One lysine gives this site its sharpest character: a long, positively charged side chain on a loop, with a glutamate right beside it. Near this charged pair runs a helix surface rich in alanine, with methionine, glutamine and asparagine among the small side chains. What should a binder place against such a mixture?

The target is a nuclear transport factor 2 family protein from Bacteroidota, and the binder is a 79-residue minibinder. Structures and outcomes alike are computed: each change is judged from a modelled complex and how its interface rates, not from an experiment.

Target sequence: MTTQDVANRLVELMRMGQVQQVQEELYADDVTSTEPAHSPIPSATGKNAVMQKGAAFAAMIETRHGGSFSDAVVGGRYFSCAMTLDATFKEKGRMNLEEICVFEVKEGKIVSDQFFF

Starting binder sequence: SRKNRTFIALETAAIKTANGKTLYFGVLFYREKNGFSADLVAQNVSEPGEIELEAKTEAGVRAKVAAEVKRIVEEEGKR

Predicted starting complex, target first:
């Protein structure tokens, strides 16, 4: 799979709400996930750690009100997407999250992701 | 729907099924007015969703979570 193929598959799955499938199907076993310094969510290394963090995040949501995931912009082995999430969290109330996601592709797999907000 | 309950803990697990599939669990534990509850989420499963469990004691609700996790892992391993 090219970088464009990976990006297209990721956007397709994300628009269906299948974040788990993106990570299972497209993430390398040694993937790194980087959060900005001010993020309440820590960076993680390894596919299992990233997917466990995903399960924790899913459990924190009381109600999902909406969200979006943009088409990808591809540059070399990288692509980026804009993401929004409007959700009520069990402990934090209603939040509107807006982020830029950047993904790095090697050999048809995502080897790193980074989030900007 | 809102609940009047107090957060105790967030716990996670990754468990491999008999057929080699890895399942991911997130669970929130709460104290209720008259007992304890847990909200259990399983990822990479055939029937996604949230499972709500309750018991009179914290140990009781933890036992119910463990039983439900075991049930899900066994069901997903039956392929």
């Amino acid at each position: 799979m090219t970088t464009q193929d990976v990006a297209n598959r990721l956007v397709e799955l994300m628009r269906m709400g299948q974040v788990q499938q993106v990570q299972e199907e497209l993430y390398a076993d040694d993937v790194t996930s980087t959060e900005p310094a001010h993020s309440p969510i820590p960076s993680a290394t390894g596919k299992n750690a990233v997917m466990q963090k995903g399960a924790a995040f899913a459990a924190m949501i009381e109600t999902r009100h909406g969200g979006s995931f943009s088409d990808a912009v591809v540059g070399g082995r990288y692509f980026s997407c804009a993401m929004t999430l409007d959700a009520t969290f069990k402990e934090k109330g209603r939040m509107n999250l807006e982020e830029i996601c950047v993904f790095e592709v090697k050999e048809g797999k995502i080897v790193s992701d980074q989030f900007f907000f | 729907s809102r609940k009047n309950r107090t957060f105790i803990a967030l716990e996670t697990a990754a468990i491999k099924t008999a057929n080699g599939k890895t399942l991911y669990f997130g669970v929130l534990f709460y104290r209720e007015k008259n007992g304890f509850s847990a909200d259990l989420v399983a990822q990479n499963v055939s029937e996604p969703g949230e499972i709500e469990l309750e018991a009179k004691t914290e140990a009781g609700v933890r036992a119910k979570v463990a039983a439900e996790v075991k049930r899900i892992v066994e069901e997903e391993g039956k392929r």

The lysine is target Lys90 and its neighbor is Glu91. The helical residues include Gln20, Asn48, Met51, Gln52, Ala55, Ala56, Ala58, Ala59 and Met60. The starting design is the first parent sequence. Any mutation that does better is carried forward.

## Round 1: leucine 10 to asparagine

What happens when binder residue 10, on strand 1, swaps a greasy side chain for a polar one of similar size?

Prediction: the mutation is expected to reduce affinity greatly, so the parent sequence stays. Leu10 rests against target Ala56. With Asn10, the model finds no arrangement it trusts. Asparagine's polar amide is probably a poor match for a nonpolar alanine.

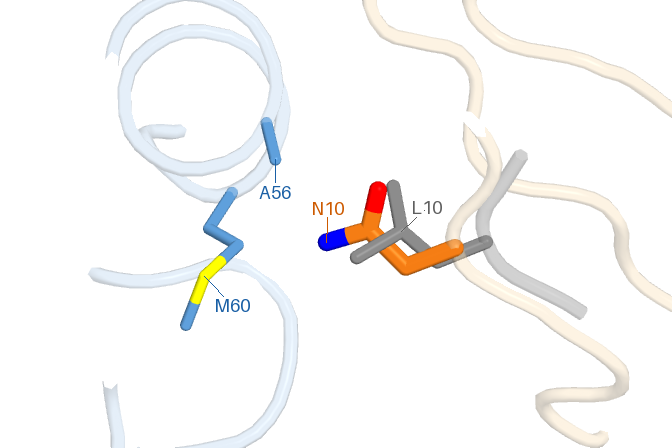
Leucine 10 to asparagine, with the old side chain in gray, the new one in orange, and target Ala56 and Met60 in blue. Here and below, any dashes link polar atoms that lie close in one sampled model; the text follows the consensus of the predictions, so the two can differ.

## Round 2: phenylalanine 7 to alanine

Also on strand 1, what if the large ring at binder position 7 shrinks to a single methyl group?

Prediction: this one is expected to enhance affinity, and the Ala7 design becomes the parent sequence. Phe7 sits against target Glu91, and Ala7 still does. Elsewhere, binder Leu28 loses its contact with Ala59. A likely reason for the gain is that a bulky, nonpolar ring has little to offer a charged glutamate.

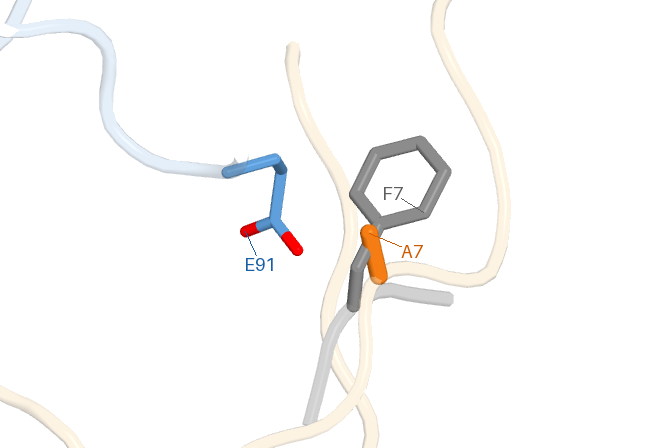
Phenylalanine 7 to alanine, beside target Glu91.

## Round 3: serine 1 to threonine, glycine 26 to arginine, tyrosine 30 to histidine

Three mutations arrive together, at the loop start and at two places on strand 2. Can the interface absorb them?

Prediction: a large loss of affinity is expected, and the parent sequence is kept. Ser1 has no lasting contact with the target, Gly26 only grazes Ala55, Ala56 and Ala59, and Tyr30 hydrogen-bonds to Glu91. The altered binder gets no dependable pose. Because the mutations come as a set, the blame cannot be assigned to any one.

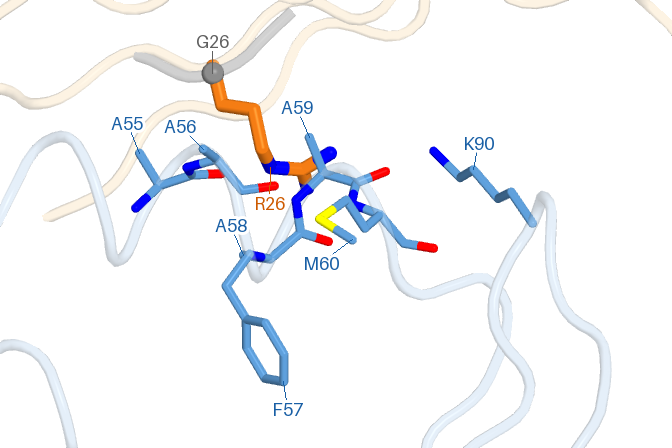
Glycine 26 to arginine, laid onto the earlier design's pose, near target Ala55, Ala56, Ala59 and Lys90.

## Round 4: tyrosine 24 to valine

Binder residue 24 lies on strand 2. Does a small, branched, nonpolar side chain serve there as well as tyrosine?

Prediction: affinity is expected to fall steeply, leaving the parent sequence in place. Tyr24 hydrogen-bonds to target Asn48 and lies against Asn48, Met51 and Gln52. Valine has neither a hydroxyl nor an aromatic ring, which probably explains why the modelled complex loses its definition.

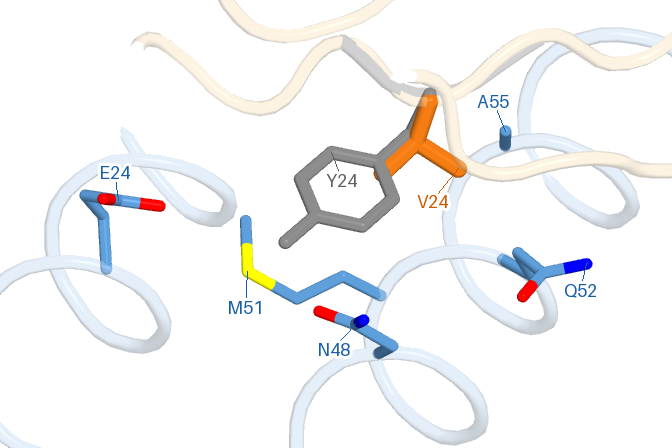
Tyrosine 24 to valine, laid onto the earlier design's pose, near target Asn48, Met51 and Gln52.

## Round 5: glutamate 50 to tyrosine

On strand 4, can an aromatic side chain replace an acidic one?

Prediction: the mutation is expected to reduce affinity by a wide margin, and the parent sequence does not change. Glu50 forms a salt bridge with target Lys90. Tyrosine is normally uncharged and cannot replace that pairing, a plausible cause of the failure to reach a convincing pose.

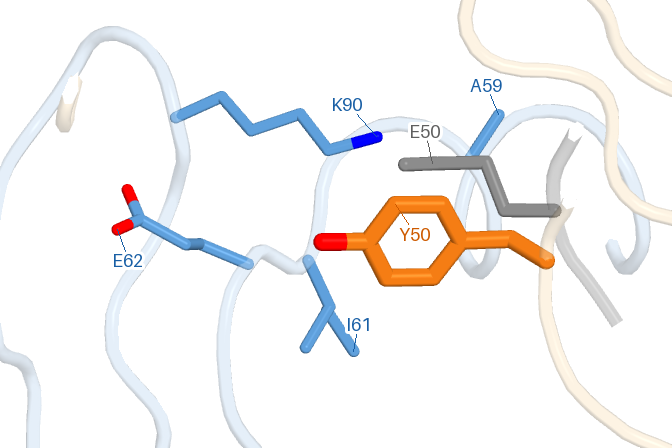
Glutamate 50 to tyrosine, near target Ala59, Ile61, Glu62 and Lys90.

## Round 6: glutamate 50 to valine

Perhaps tyrosine is simply too big. Would a compact side chain at the same position do better?

Prediction: no; a severe drop in affinity is expected again, and the parent sequence holds. The salt bridge with Lys90 is again without its acidic partner, and the model again cannot place the binder with confidence. Tyrosine and valine differ in size but both lack the negative charge, so charge looks like the shared problem.

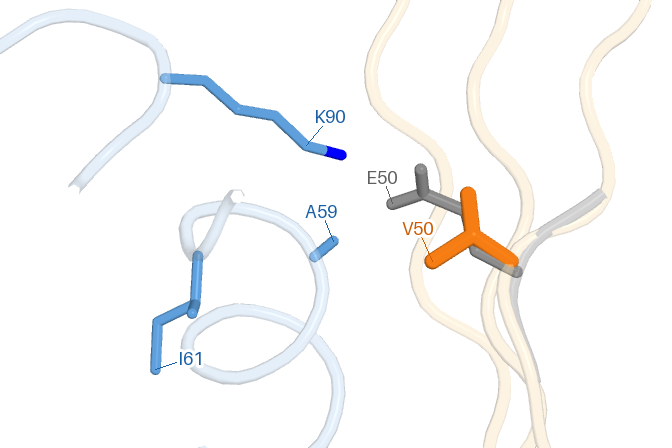
Glutamate 50 to valine, laid onto the earlier design's pose, near target Ala59, Ile61 and Lys90.

## Round 7: alanine 7 to leucine, valine 41 to leucine, glutamine 43 to histidine

What if strand 1 and strand 3 change at once, with two larger nonpolar side chains and one new ring?

Prediction: together these mutations are expected to reduce affinity greatly, so the parent sequence remains. Ala7 touches Glu91; Val41 rests on Ala58 and Ala59; Gln43 lies against Gln20 and Ala55, and its side chain hydrogen-bonds to the backbone of Ala55. None of these contacts can be read reliably in the variant, and the individual effects stay tangled.

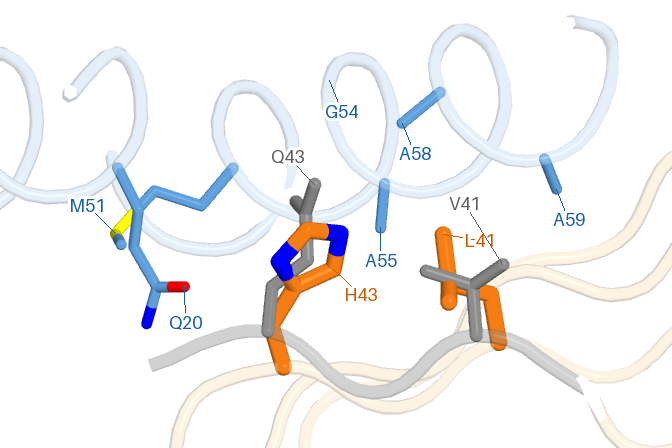
Valine 41 to leucine and glutamine 43 to histidine, near target Gln20, Ala55, Ala58 and Ala59.

## Round 8: serine 1 to aspartate, glycine 26 to serine, glutamine 43 to leucine

Here is another trio. Does a gentler change at position 26 fit alongside a nonpolar side chain at 43?

Prediction: a marked loss of affinity is expected, and the parent sequence survives. Leucine cannot supply the side-chain hydrogen bond that Gln43 makes to the Ala55 backbone, which may contribute. Still, the three mutations are not separated, and the complex has no trustworthy pose to inspect.

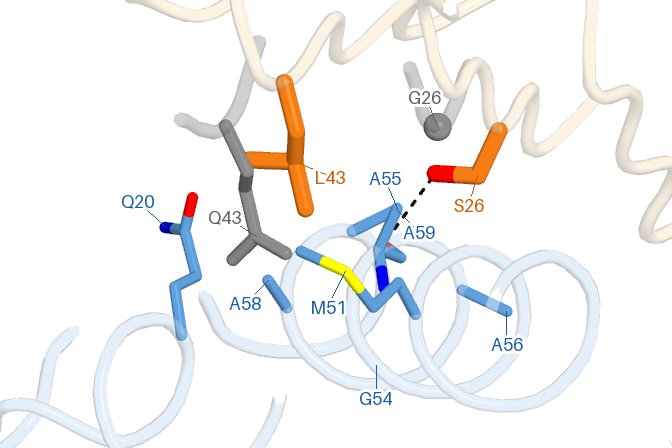
Glycine 26 to serine and glutamine 43 to leucine, near target Gln20, Ala55, Ala56 and Ala59.

## Round 9: glycine 26 to phenylalanine

Now position 26 changes alone. Is there room for a ring where glycine has no side chain?

Prediction: the answer appears to be no, as affinity is expected to drop sharply; the parent sequence stands. Gly26 makes only slight contact with Ala55, Ala56 and Ala59. Phenylalanine adds a great deal of bulk near those residues, probably more than the interface can take, and no firm pose emerges.

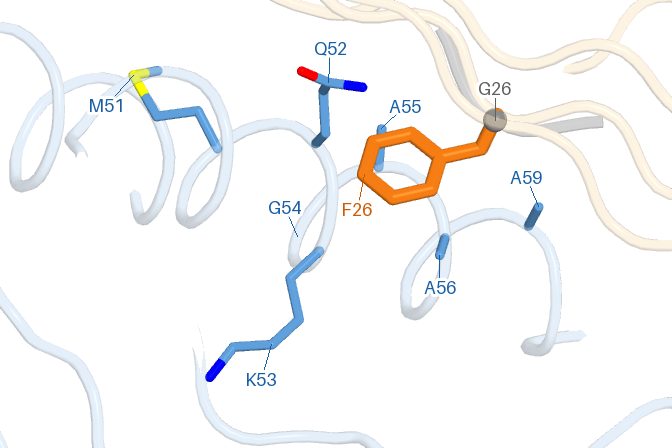
Glycine 26 to phenylalanine, laid onto the earlier design's pose, near target Gln52, Ala55, Ala56 and Ala59.

## Round 10: threonine 12 to tryptophan

On strand 1, could the largest natural side chain gain more surface than threonine does?

Prediction: instead, the mutation is expected to cost much of the affinity, and the parent sequence is retained. Thr12 hydrogen-bonds to target Gln52 and sits against Gln52 and Ala56. Tryptophan is far larger and probably does not fit in that space; the model gives no clear picture of where it would go.

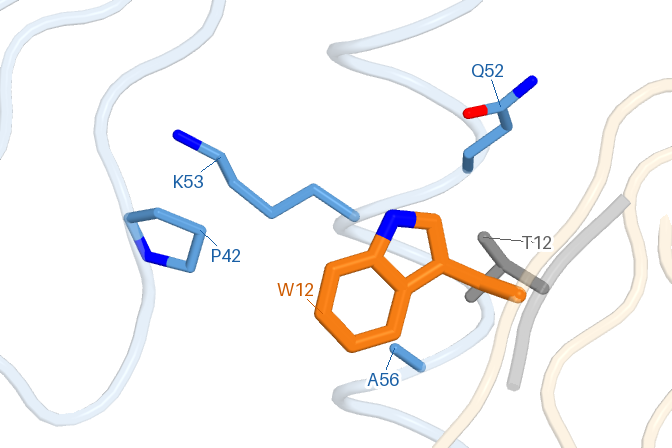
Threonine 12 to tryptophan, near target Pro42, Gln52, Lys53 and Ala56.

## Round 11: glutamine 43 to phenylalanine

With residue 43 on strand 3 changed by itself, is a ring a fair trade for an amide?

Prediction: it is expected to reduce affinity, though less drastically than the heavy losses so far, and the parent sequence is unchanged. This time the pose can be read. Phe43 touches Gln20, Gly54, Ala55 and Ala58, a broader contact than Gln43 has, but the hydrogen bond to the Ala55 backbone is gone. The added contact apparently does not repay that loss.

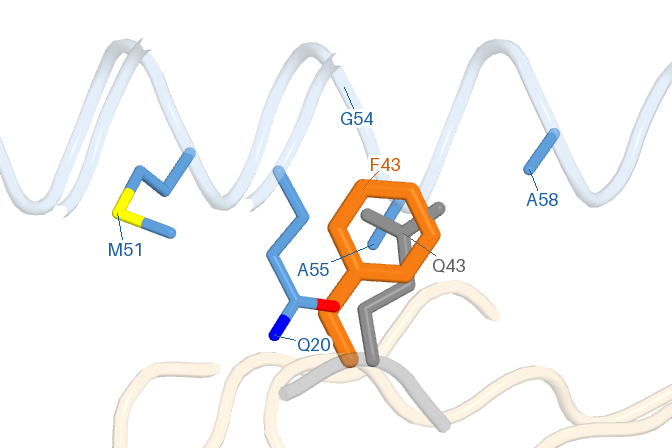
Glutamine 43 to phenylalanine, near target Gln20, Gly54, Ala55 and Ala58.

## Round 12: threonine 12 to serine, lysine 16 to glutamate, glutamate 32 to lysine

What if residue 12 becomes slightly smaller while two charged residues, on strands 1 and 2, reverse their signs?

Prediction: the set is expected to enhance affinity and becomes the parent sequence. Ser12 keeps the hydrogen bond to Gln52 but gives up Thr12's contact with Ala56. Residues 16 and 32 have no lasting target contact before or after. The contacts therefore do not explain the gain, and no single mutation can claim it.

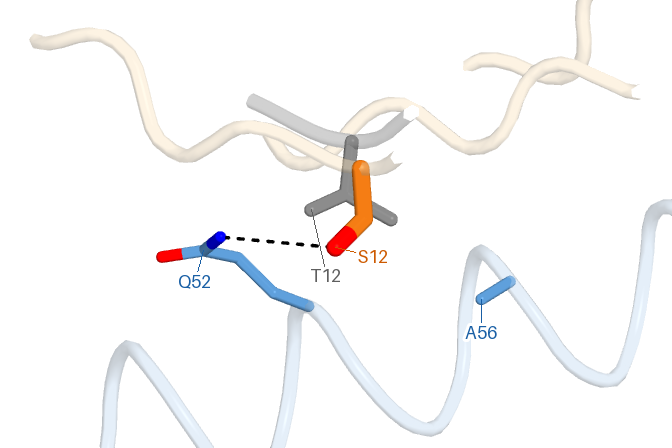
Threonine 12 to serine, near target Gln52 and Ala56.

## Round 13: tyrosine 24 to arginine

Valine lacks tyrosine's polar group. Does a long side chain that can hydrogen-bond rescue position 24?

Prediction: it does not; affinity is expected to suffer a large loss, and the parent sequence carries on. The contacts of Tyr24 with Asn48, Met51 and Gln52 have no reliable replacement. Arginine, like valine, lacks an aromatic ring, so the ring itself probably matters here.

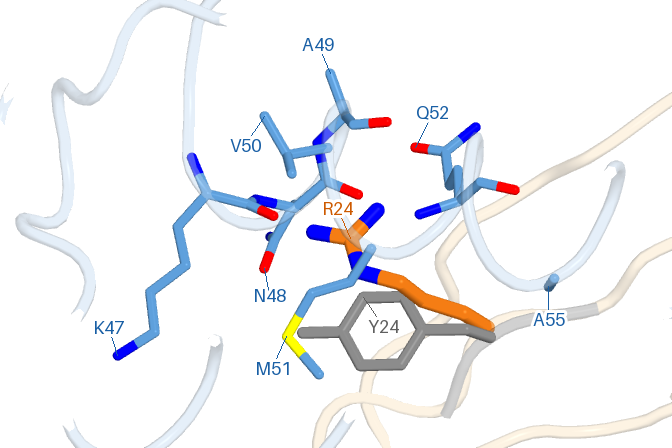
Tyrosine 24 to arginine, laid onto the earlier design's pose, near target Asn48, Met51 and Gln52.

## Round 14: arginine 2 to glutamate

In the binder's opening loop, what follows from reversing a charge?

Prediction: affinity is expected to stay about the same, so the parent sequence is not replaced. Arg2 forms a salt bridge with target Glu62, and Glu2 has no steady contact. However, binder Lys3 and Arg5 now form salt bridges with Glu62. These positive neighbors probably compensate for the lost one.

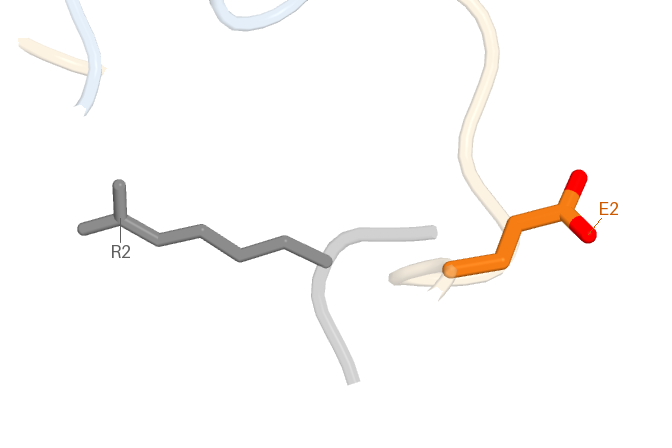
Arginine 2 to glutamate, with the old binder laid onto the new pose and no target residue close enough to be drawn.

## Round 15: tyrosine 30 to phenylalanine

On strand 2, does removing just one hydroxyl matter?

Prediction: yes, the mutation is expected to enhance affinity, and Phe30 enters the parent sequence. Tyr30 hydrogen-bonds to Glu91 and rests against it. Phe30 lies against Lys90 instead, while the backbone of binder Ala7 gains a hydrogen bond to Glu91. That new bond may make up for the one the hydroxyl gave.

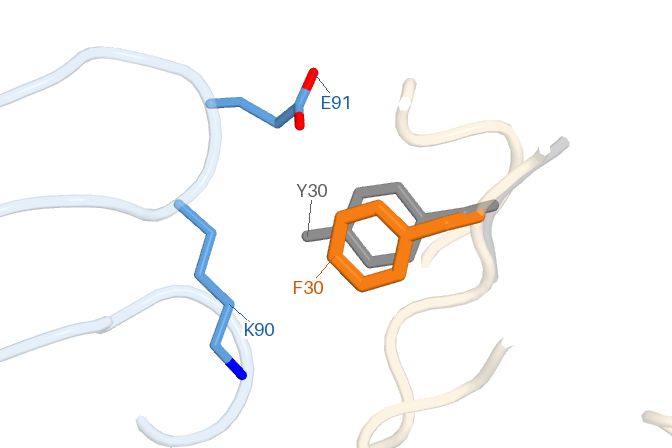
Tyrosine 30 to phenylalanine, near target Lys90 and Glu91.

## Round 16: alanine 7 to lysine, leucine 10 to phenylalanine, glutamine 43 to aspartate

Can strands 1 and 3 take a new positive charge, a new ring and a new negative charge together?

Prediction: the combination is expected to reduce affinity severely, and the parent sequence stays as it is. At stake are Ala7's contacts with Glu91, Leu10's with Ala56 and Met60, and Gln43's with Gln20 and Ala55. The variant has no well-defined pose, and the separate contributions remain unknown.

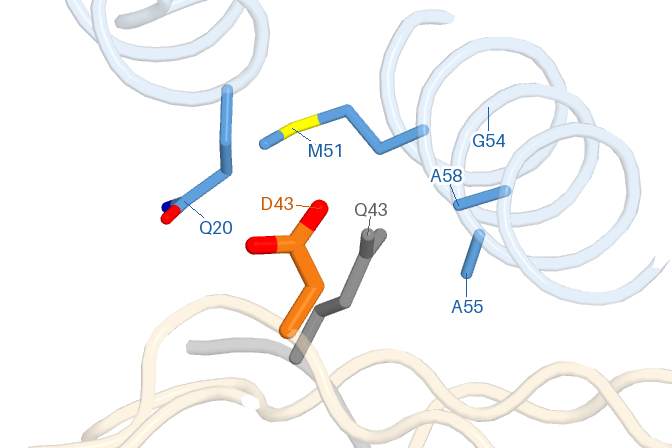
Glutamine 43 to aspartate, near target Gln20, Ala55 and Ala58.

## The final design

Which sequence is best overall? It is the parent sequence from round 15, carrying Ala7, Ser12, Glu16, Phe30 and Lys32. Its affinity is expected to be greatly enhanced over the starting design.

Final binder sequence: SRKNRTAIALESAAIETANGKTLYFGVLFFRKKNGFSADLVAQNVSEPGEIELEAKTEAGVRAKVAAEVKRIVEEEGKR

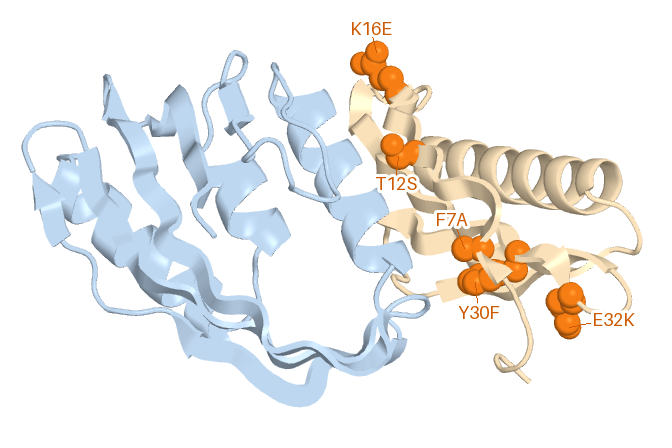
The whole final complex, with the target in pale blue, the binder in pale orange, and side chains that differ from the start as orange spheres.

## What does this target want?

The predictions favor an acid facing Lys90. Glu50 fails when replaced by either tyrosine or valine; Asp39 also forms a salt bridge with Lys90 but is never tested. They favor tyrosine at 24, where both valine and arginine fail, and a nonpolar side chain at 10 rather than asparagine. Phenylalanine at 10 appears only in a mixed set, so its own effect is open.

Beside the alanine-rich helix, restraint looks wise. Glycine suits position 26 better than phenylalanine, and a small hydroxyl side chain suits position 12 better than tryptophan, though serine's own advantage over threonine is unproven. At 43, glutamine is preferred to phenylalanine; histidine, leucine and aspartate are tested only in company.

Near Glu91, alanine at 7 and phenylalanine at 30 are favored over the original residues. What the predictions advise against is losing the acid at 50, losing the ring at 24, or forcing bulk into positions 12 and 26.